Scientist: The surface this antibody Fv covers is a short helix, with neighbouring strands and loops, on bacterial translation initiation factor IF-1.

The target sequence is: MANNPLTEANGVVTEALPNTQFRVKLEDGREILAHLGGKMRLYHIKVMPGDNVRLQLSPYDDKGRITFRLK

The starting design is: VH: QVQLVQSGAEVKKPGASVKVSCKASGYTFTEYIMEWVRQAPRQGLEWMGEILPEDGTPRLNQKFKDRVTMTRDTSTSTVYMELSSLRSEDTAVYYCARDDFNYGMDYWGQGTLVTVSS VL: DIVMTQTPLSLSVTPGQPASISCRSSQSLVDEYGEIGLYWYLHKPGQPPQLLIYEASNRASGVPDRFSGSGSGTDFTLKISRVEAEDVGVYYCMQALELPYTFGGGTKVEIK

Backbone model:
């Protein structure tokens, strides 16, 4: 289902990886691999370890897309 | 609640410039892209460009690149779009719209009519 | 520039009946991560445009569930399961994959 509120999550970035990827620890304790969403990449929005972020989670694997930098 | 309030309607002669303002409130101004879209009479929507208020970086439609300037003032949470060397074809309603990076243009200003006539 | 082609140019719909609007792009709107840069807007008379659908298939906040978007690649569809009087206006698809962002030509929906 598109636009499911339960597919959004908040987390804290724990590690910056190559190619605008990050490890993010979710509020439920899971650690996932995430990438920056489209326009965040285009504007080179800097996301760093320790930042709070909002994500959309993949239903297929332990991956997500960072959609918003909080704070 | 999010609001975008634009400056009032303008009447200009060919060759003049117009500067339209868009004042944002109800959200953190620097965290969202501001888009500019216009609609000429009996025409569709046309994207003019966008600005990230955090650093003032504009990305402009090449069609307008030498005639459009986009700036912002973070102290007043206001973005500006200036269009120079006006022609009758530039008669349009000009909109600002907030873009949340991924969710699209979710809040729009009320529009500013710019009329270019001799 | 990515060309966006909408069909039909206009629809005249009996209230309560479905409507379907097609949008085609001159190149794929899917990026390297599988994100789709396709958006739908509604421009009602006397109002600024409003966002209906983001990333091809997701309804924006406050948009009734009678609106649905689908498609990937170059072919996209907006469907209204039961058209109501408040749905009158011009519907636009827009791509935001690459600059300049471009709109389709619009589809006018009216009640007959």
């Amino acid at each position: 289902m598109a636009n499911n509120p339960l597919t959004e999550a908040n987390g804290v970035v724990t590690e910056a990886l190559p190619n605008t990827q990050f490890r993010v620890k979710l509020e439920d304790g899971r650690e996932i691999l995430a990438h920056l969403g489209g326009k965040m990449r285009l504007y080179h929005i800097k996301v760093m370890p320790g930042d709070n972020v909002r994500l959309q989670l993949s239903p297929y694997d332990d991956k997500g897309r960072i959609t918003f930098r909080l704070k | 609640q999010v609001q975008l309030v634009q400056s009032g309607a303008e009447v200009k002669k060919p060759g003049a410039s117009v500067k339209v303002s868009c004042k944002a409130s109800g959200y953190t101004f620097t965290e969202y892209i501001m888009e500019w879209v216009r609609q000429a009479p009996r025409q569709g929507l046309e994207w003019m460009g966008e600005i990230l208020p955090e650093d003032g970086t504009p990305r402009l439609n090449q069609k307008f690149k030498d005639r459009v300037t986009m700036t912002r003032d973070t102290s007043t949470s206001t973005v500006y779009m200036e269009l120079s060397s006006l022609r009758s074809e530039d008669t349009a309603v000009y909109y600002c719209a907030r873009d949340d990076f991924n969710y699209g243009m979710d809040y729009w200003g009320q529009g500013t009519l710019v009329t270019v006539s001799s | 520039d990515i060309v966006m082609t909408q069909t039909p140019l206009s629809l005249s719909v009996t209230p309560g009946q479905p409507a379907s609007i097609s949008c085609r792009s001159s190149q794929s709107l899917v990026d390297e991560y599988g994100e789709i840069g396709l958006y739908w807007y509604l421009h009602k008379p006397g109002q600024p445009p409003q966002l209906l659908i983001y990333e091809a298939s997701n309804r924006a906040s406050g948009v009734p569930d009678r609106f649905s978007g689908s498609g990937s690649g170059t072919d996209f569809t907006l469907k209204i399961s039961r058209v109501e009087a408040e749905d009158v206006g011009v519907y636009y698809c827009m791509q935001a994959l690459e600059l300049p962002y471009t709109f389709g030509g619009g589809t006018k929906v009216e009640i007959k």

Colleague: All structures and binding outcomes here are computed, not measured. Numbering runs sequentially along each chain. Antibody residues carry VH or VL; all others belong to the target.

Scientist: VH Ile33 rests against target Tyr43. Should VH Ile33Thr go into affinity maturation?

Colleague: No, it is predicted to undermine binding. The variant has no reliable pose, but a small polar side chain may be a poor partner for the tyrosine ring.

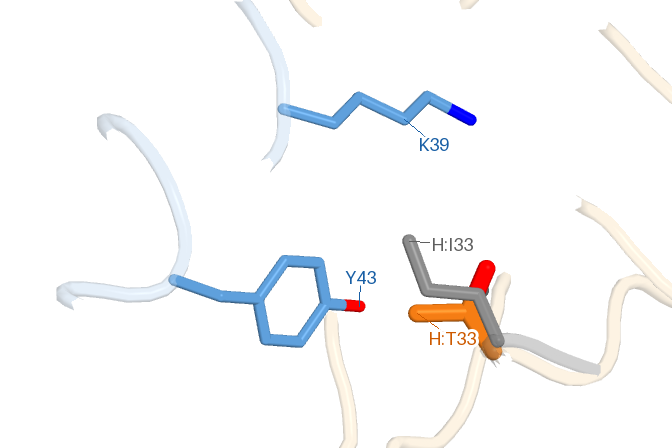
VH Ile33Thr laid onto the earlier pose near target Lys39 and Tyr43, with the old side chain gray, the new one orange and target residues blue. Here and below, any dashes link polar atoms that lie close in one sampled model; only those that persist from model to model count as bonds in the text.

Scientist: VH Glu35 forms a salt bridge with target Lys39. What happens with VH Glu35Arg?

Colleague: Predicted binding deteriorates. The new contacts are uncertain, though replacing the lysine's negative partner with a positive charge plausibly causes repulsion.

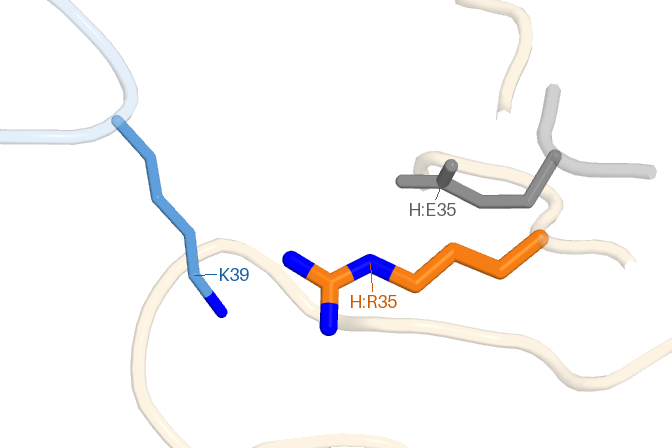
VH Glu35Arg beside target Lys39.

Scientist: VL Tyr33 lies against target His35 and Arg41. Is VL Tyr33Leu a gain or a loss?

Colleague: A predicted loss, with no dependable pose. A flat aromatic ring may suit the flat histidine and arginine groups better than branched leucine does.

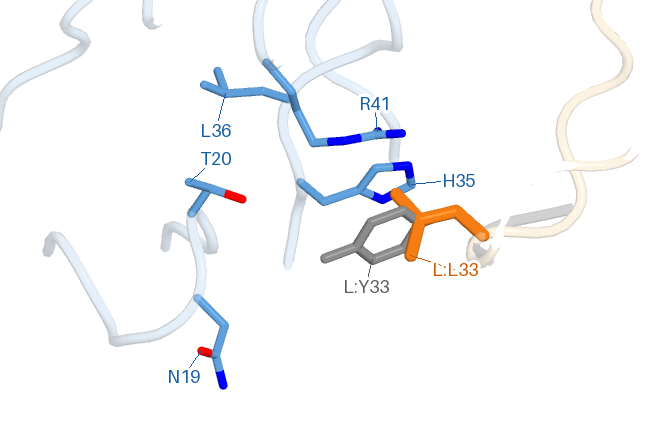
VL Tyr33Leu laid onto the earlier pose near target Asn19, His35 and Arg41.

Scientist: VH Leu52 touches target Tyr43. VL Glu35 pairs with Arg65 and hydrogen-bonds to His35 and the Gly38 backbone. How would you classify VH Leu52Val with VL Glu35Asn?

Colleague: Affinity-reducing, as modelled, and the pose is uncertain. Asparagine cannot form the salt bridge and valine has less reach, so either edit could be responsible.

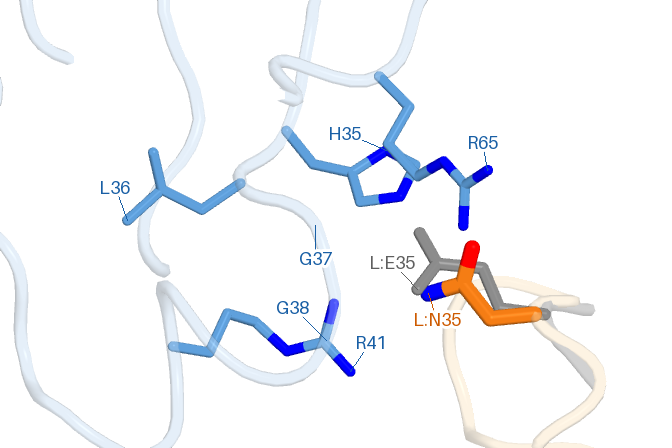
VL Glu35Asn with target His35, Gly38 and Arg65.

Scientist: VH Phe101 nestles among target Lys39, Met40, Tyr43 and Ile45, while VH Asn102 hydrogen-bonds to the Thr67 backbone. Should VH Phe101Tyr with VH Asn102Leu go forward?

Colleague: That is optional: predicted binding is about the same, so the start remains the working design. The new tyrosine touches Lys39, Met40, Thr67 and Phe68, and the leucine meets Gln56. VH Glu35 loses its bridge to Lys39, and VH Glu50 its hydrogen bond to Tyr43. Gains and losses may cancel.

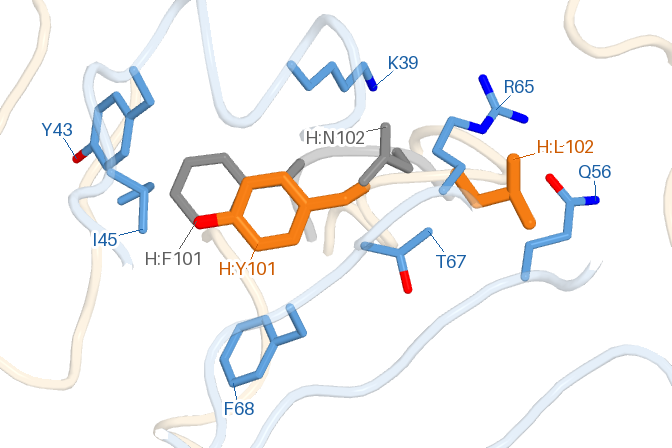
VH Phe101Tyr and VH Asn102Leu among target Lys39, Tyr43, Gln56, Thr67 and Phe68.

Scientist: Back at VH Ile33, against target Tyr43, what happens with VH Ile33Pro?

Colleague: Predicted binding improves, and this becomes the working design. Proline keeps the Tyr43 contact. VH Glu35 and VH Asp99 gain hydrogen bonds to Tyr43, and VH Asp100 pairs with Arg54, although VH Glu35 gives up Lys39. Unlike threonine, proline may provide nonpolar packing while restraining the loop.

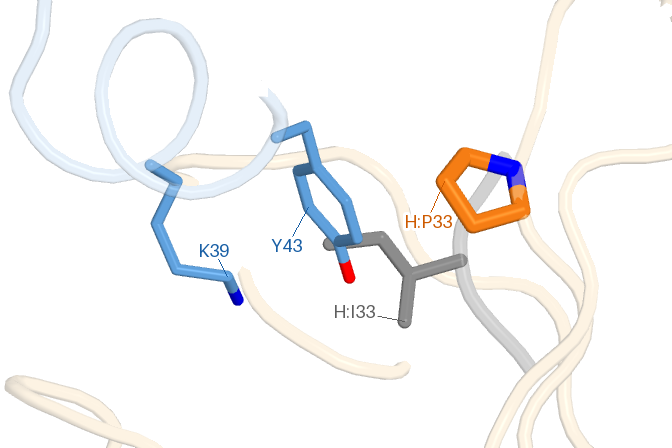
VH Ile33Pro near target Lys39 and Tyr43.

Scientist: VH Phe101 now also touches target Phe68 and hydrogen-bonds through its backbone to Lys39. VL Arg59 only grazes Asn3. Is VH Phe101Leu with VL Arg59His a gain or a loss?

Colleague: A large predicted loss, without a trustworthy pose. Removing such a well-surrounded ring seems the likelier cause, but the edits are not separated.

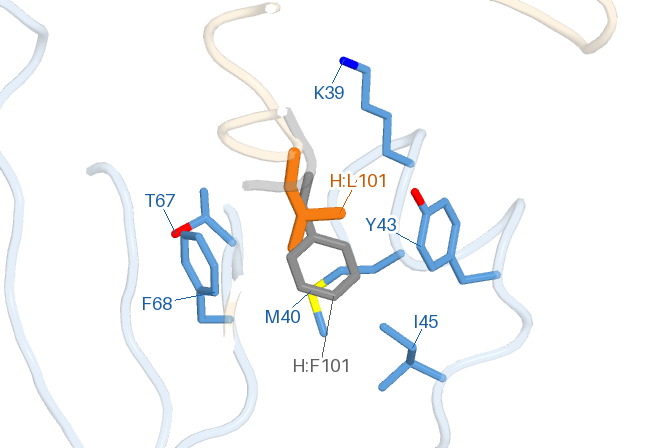
VH Phe101Leu among target Lys39, Met40, Tyr43, Ile45 and Phe68.

Scientist: VL Tyr101 leans on target Leu42 and hydrogen-bonds to Tyr43. Classify VL Tyr101Leu together with VL Arg59Leu, at the position grazing Asn3.

Colleague: Strongly affinity-enhancing in the predictions; both join the working design. VL Leu59 makes no consistent target contact, and VL Leu101 only brushes Leu42 and Tyr43. VH Leu52 gains Ile45, and VH Arg59 trades its bond to the Leu42 backbone for packing against His44. The VH Glu50 bond to Tyr43 and the VH Tyr103 contact with Arg54 disappear. These shifts do not explain so large a gain, and neither edit can be credited alone.

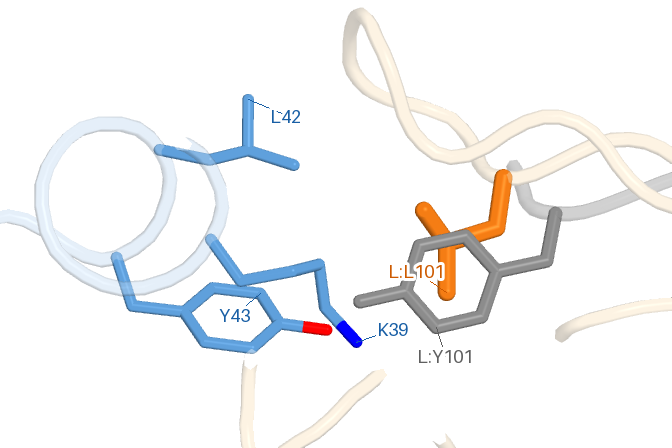
VL Tyr101Leu near target Lys39, Leu42 and Tyr43.

Scientist: VH Tyr32 sits against target Phe68. Should VH Tyr32Phe go into affinity maturation?

Colleague: It is optional, with predicted binding unaffected, and is left out. Phenylalanine keeps the contact, suggesting that the hydroxyl adds little.

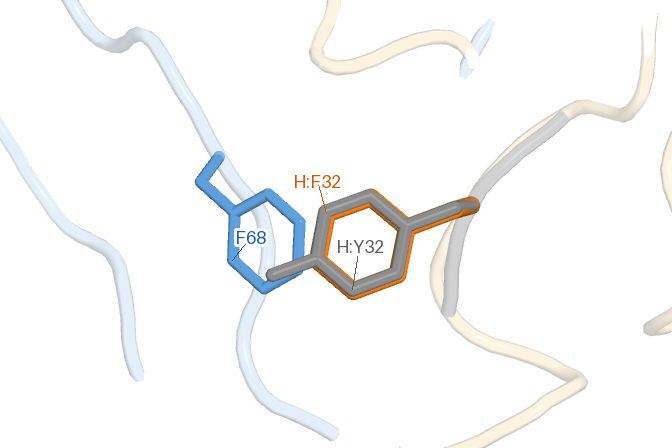
VH Tyr32Phe beside target Phe68.

Scientist: VH Asp99 pairs with target Lys39 and hydrogen-bonds to Tyr43. VH Tyr103 hydrogen-bonds to Glu8 and Gln56, and rests on Gln56 and Thr67. What happens with VH Asp99Ser plus VH Tyr103Asn?

Colleague: Predicted binding deteriorates sharply. Serine keeps the Tyr43 bond but loses the salt bridge, and asparagine merely skims Glu8, Arg54 and Gln56. VH Glu50 regains its bond to Tyr43, apparently too little to compensate. The missing charge, the missing ring or both could matter.

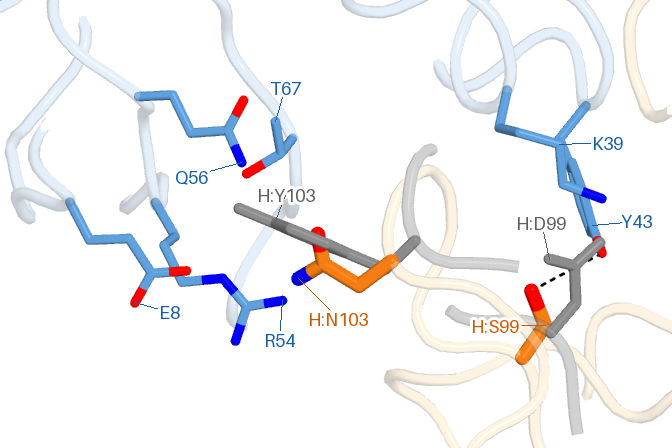
VH Asp99Ser and VH Tyr103Asn with target Glu8, Lys39, Tyr43 and Gln56.

Scientist: Is VH Tyr103Leu alone, replacing that partner of Glu8, Gln56 and Thr67, a gain or a loss?

Colleague: A large predicted loss. Leucine finds no lasting target contact, VH Phe101 loses its backbone bond to Lys39, and VH Asn102 shifts its packing from Arg65 to Thr67. The site seems to need tyrosine's combination of reach, ring and hydroxyl, which neither leucine nor asparagine offers.

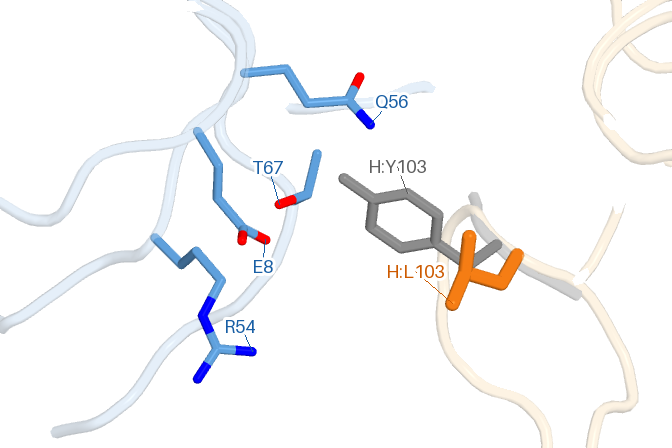
VH Tyr103Leu with target Glu8, Arg54, Gln56 and Thr67.

Scientist: In the working design, VH Glu50 lies against target Tyr43. How would you classify VH Glu50Leu?

Colleague: Affinity-enhancing, as modelled, so it is carried forward. Leucine keeps that contact, and VL Glu35 gains a salt bridge with Arg41. With no hydrogen bond to Tyr43, the glutamate probably pays for shedding water without much return, whereas leucine can pack without that cost.

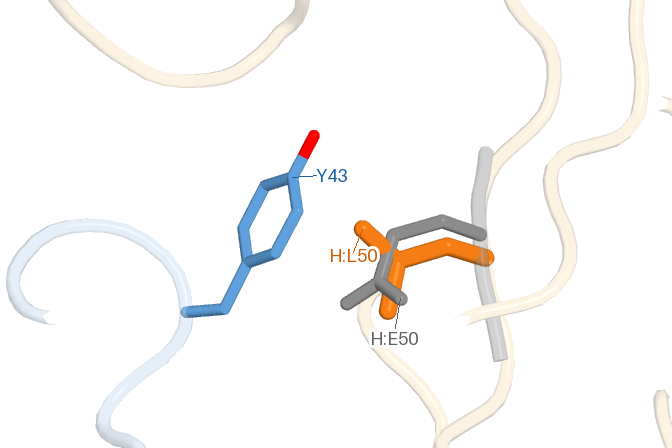
VH Glu50Leu beside target Tyr43.

Scientist: VH Glu35 now hydrogen-bonds to target Tyr43. Should VH Glu35Arg go forward in this setting?

Colleague: No, it is again expected to weaken binding. The arginine lies close to Lys39, suggesting repulsion between like charges. VL Tyr39 gains packing against Lys39, while VL Glu35 loses its bridge to Arg41.

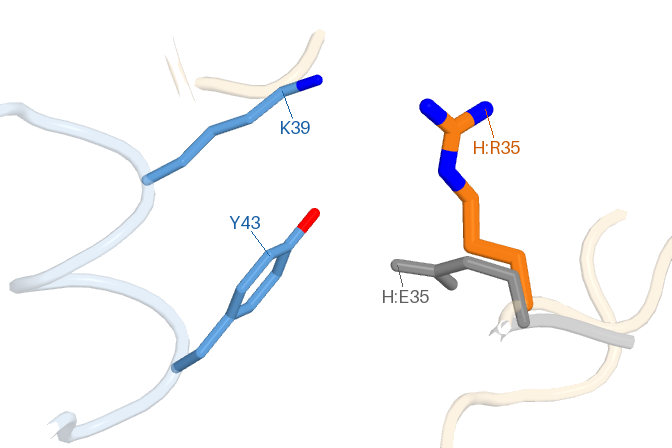
VH Glu35Arg near target Lys39 and Tyr43.

Scientist: VH Thr30 touches target Lys71, and VH Tyr32 touches Phe68. What happens with VH Thr30Ala plus VH Tyr32Phe?

Colleague: Predicted binding stays level, and the working design stands. Alanine scarcely reaches Lys71, while phenylalanine holds Phe68. VH Asn102 loses its packing against Gly37, and VH Tyr103 against Thr67. Those lost contacts appear to contribute little.

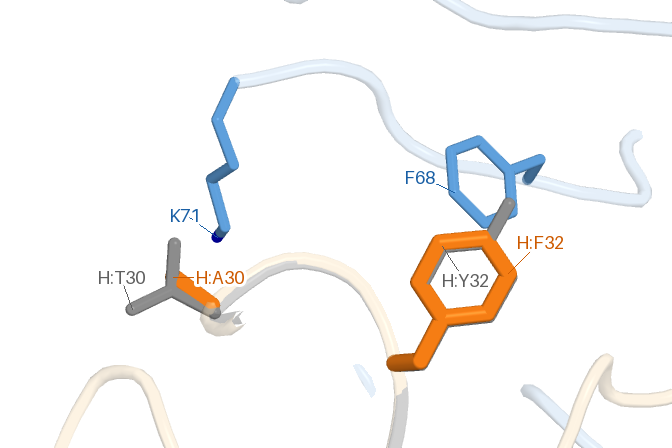
VH Thr30Ala and VH Tyr32Phe with target Phe68 and Lys71.

Scientist: VL Tyr39 just brushes target Lys39. Is VL Tyr39Phe a gain or a loss?

Colleague: A wash in the predictions, so it is not kept. Phenylalanine settles against Lys39, as does VH Asp99, and VH Glu31 reaches Leu70. Extra contacts need not bring stronger predicted binding.

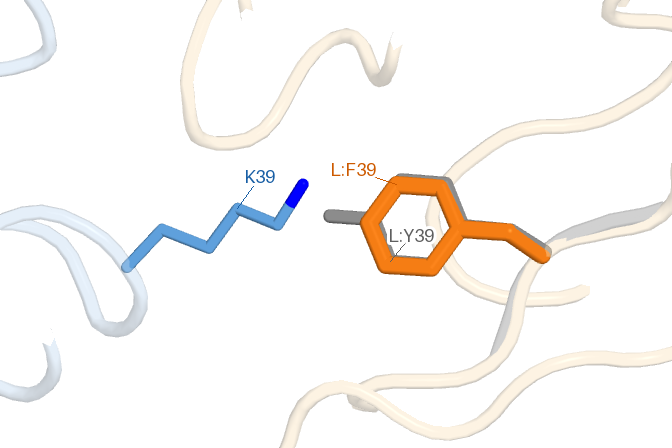
VL Tyr39Phe beside target Lys39.

Scientist: Which design ranks best overall?

Colleague: The one carrying VH Ile33Pro, VH Glu50Leu, VL Arg59Leu and VL Tyr101Leu. Its predicted binding is far better than the start's, and its interface is modelled with confidence.

Its sequence is: VH: QVQLVQSGAEVKKPGASVKVSCKASGYTFTEYPMEWVRQAPRQGLEWMGLILPEDGTPRLNQKFKDRVTMTRDTSTSTVYMELSSLRSEDTAVYYCARDDFNYGMDYWGQGTLVTVSS VL: DIVMTQTPLSLSVTPGQPASISCRSSQSLVDEYGEIGLYWYLHKPGQPPQLLIYEASNLASGVPDRFSGSGSGTDFTLKISRVEAEDVGVYYCMQALELPLTFGGGTKVEIK

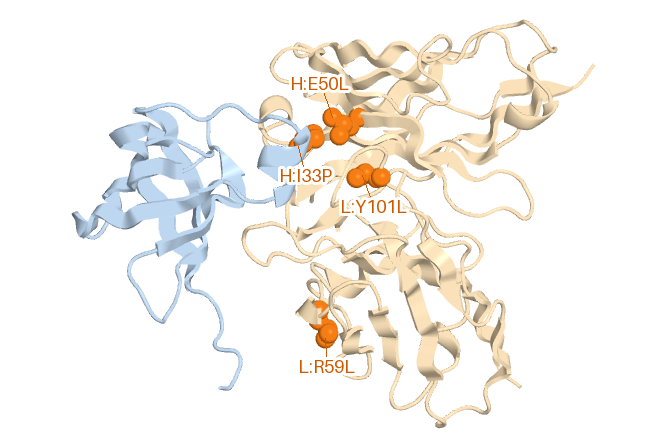
The whole final complex, with the target pale blue, the binder pale orange and side chains that differ from the start as orange spheres.

Scientist: What does this target want from a binder?

Colleague: The predictions favor acidic side chains facing its positive charges: VH Asp99 at Lys39, VH Glu54 at Arg69 and Lys71, VL Asp31 and VL Glu32 at Arg41, VL Glu55 at Arg65, and VL Glu35 at both Arg41 and Arg65. Most of these pairings rest on modelled contacts alone.

They also favor aromatic rings: VH Phe101 among Lys39, Met40, Tyr43, Ile45 and Phe68, VL Tyr33 against His35 and Arg41, and especially VH Tyr103, bonding to Glu8 and Gln56. Either tyrosine or phenylalanine serves at VH position 32 and VL position 39.

Around target Tyr43, they prefer nonpolar packing from VH Pro33 and VH Leu50, with hydrogen bonds from VH Glu35 and VH Asp99. The two VL leucine edits are supported only as a pair. The predictions argue against a positive charge near Lys39, threonine at VH position 33, and leucine in place of VH Tyr103, VL Tyr33 or, less certainly, VH Phe101.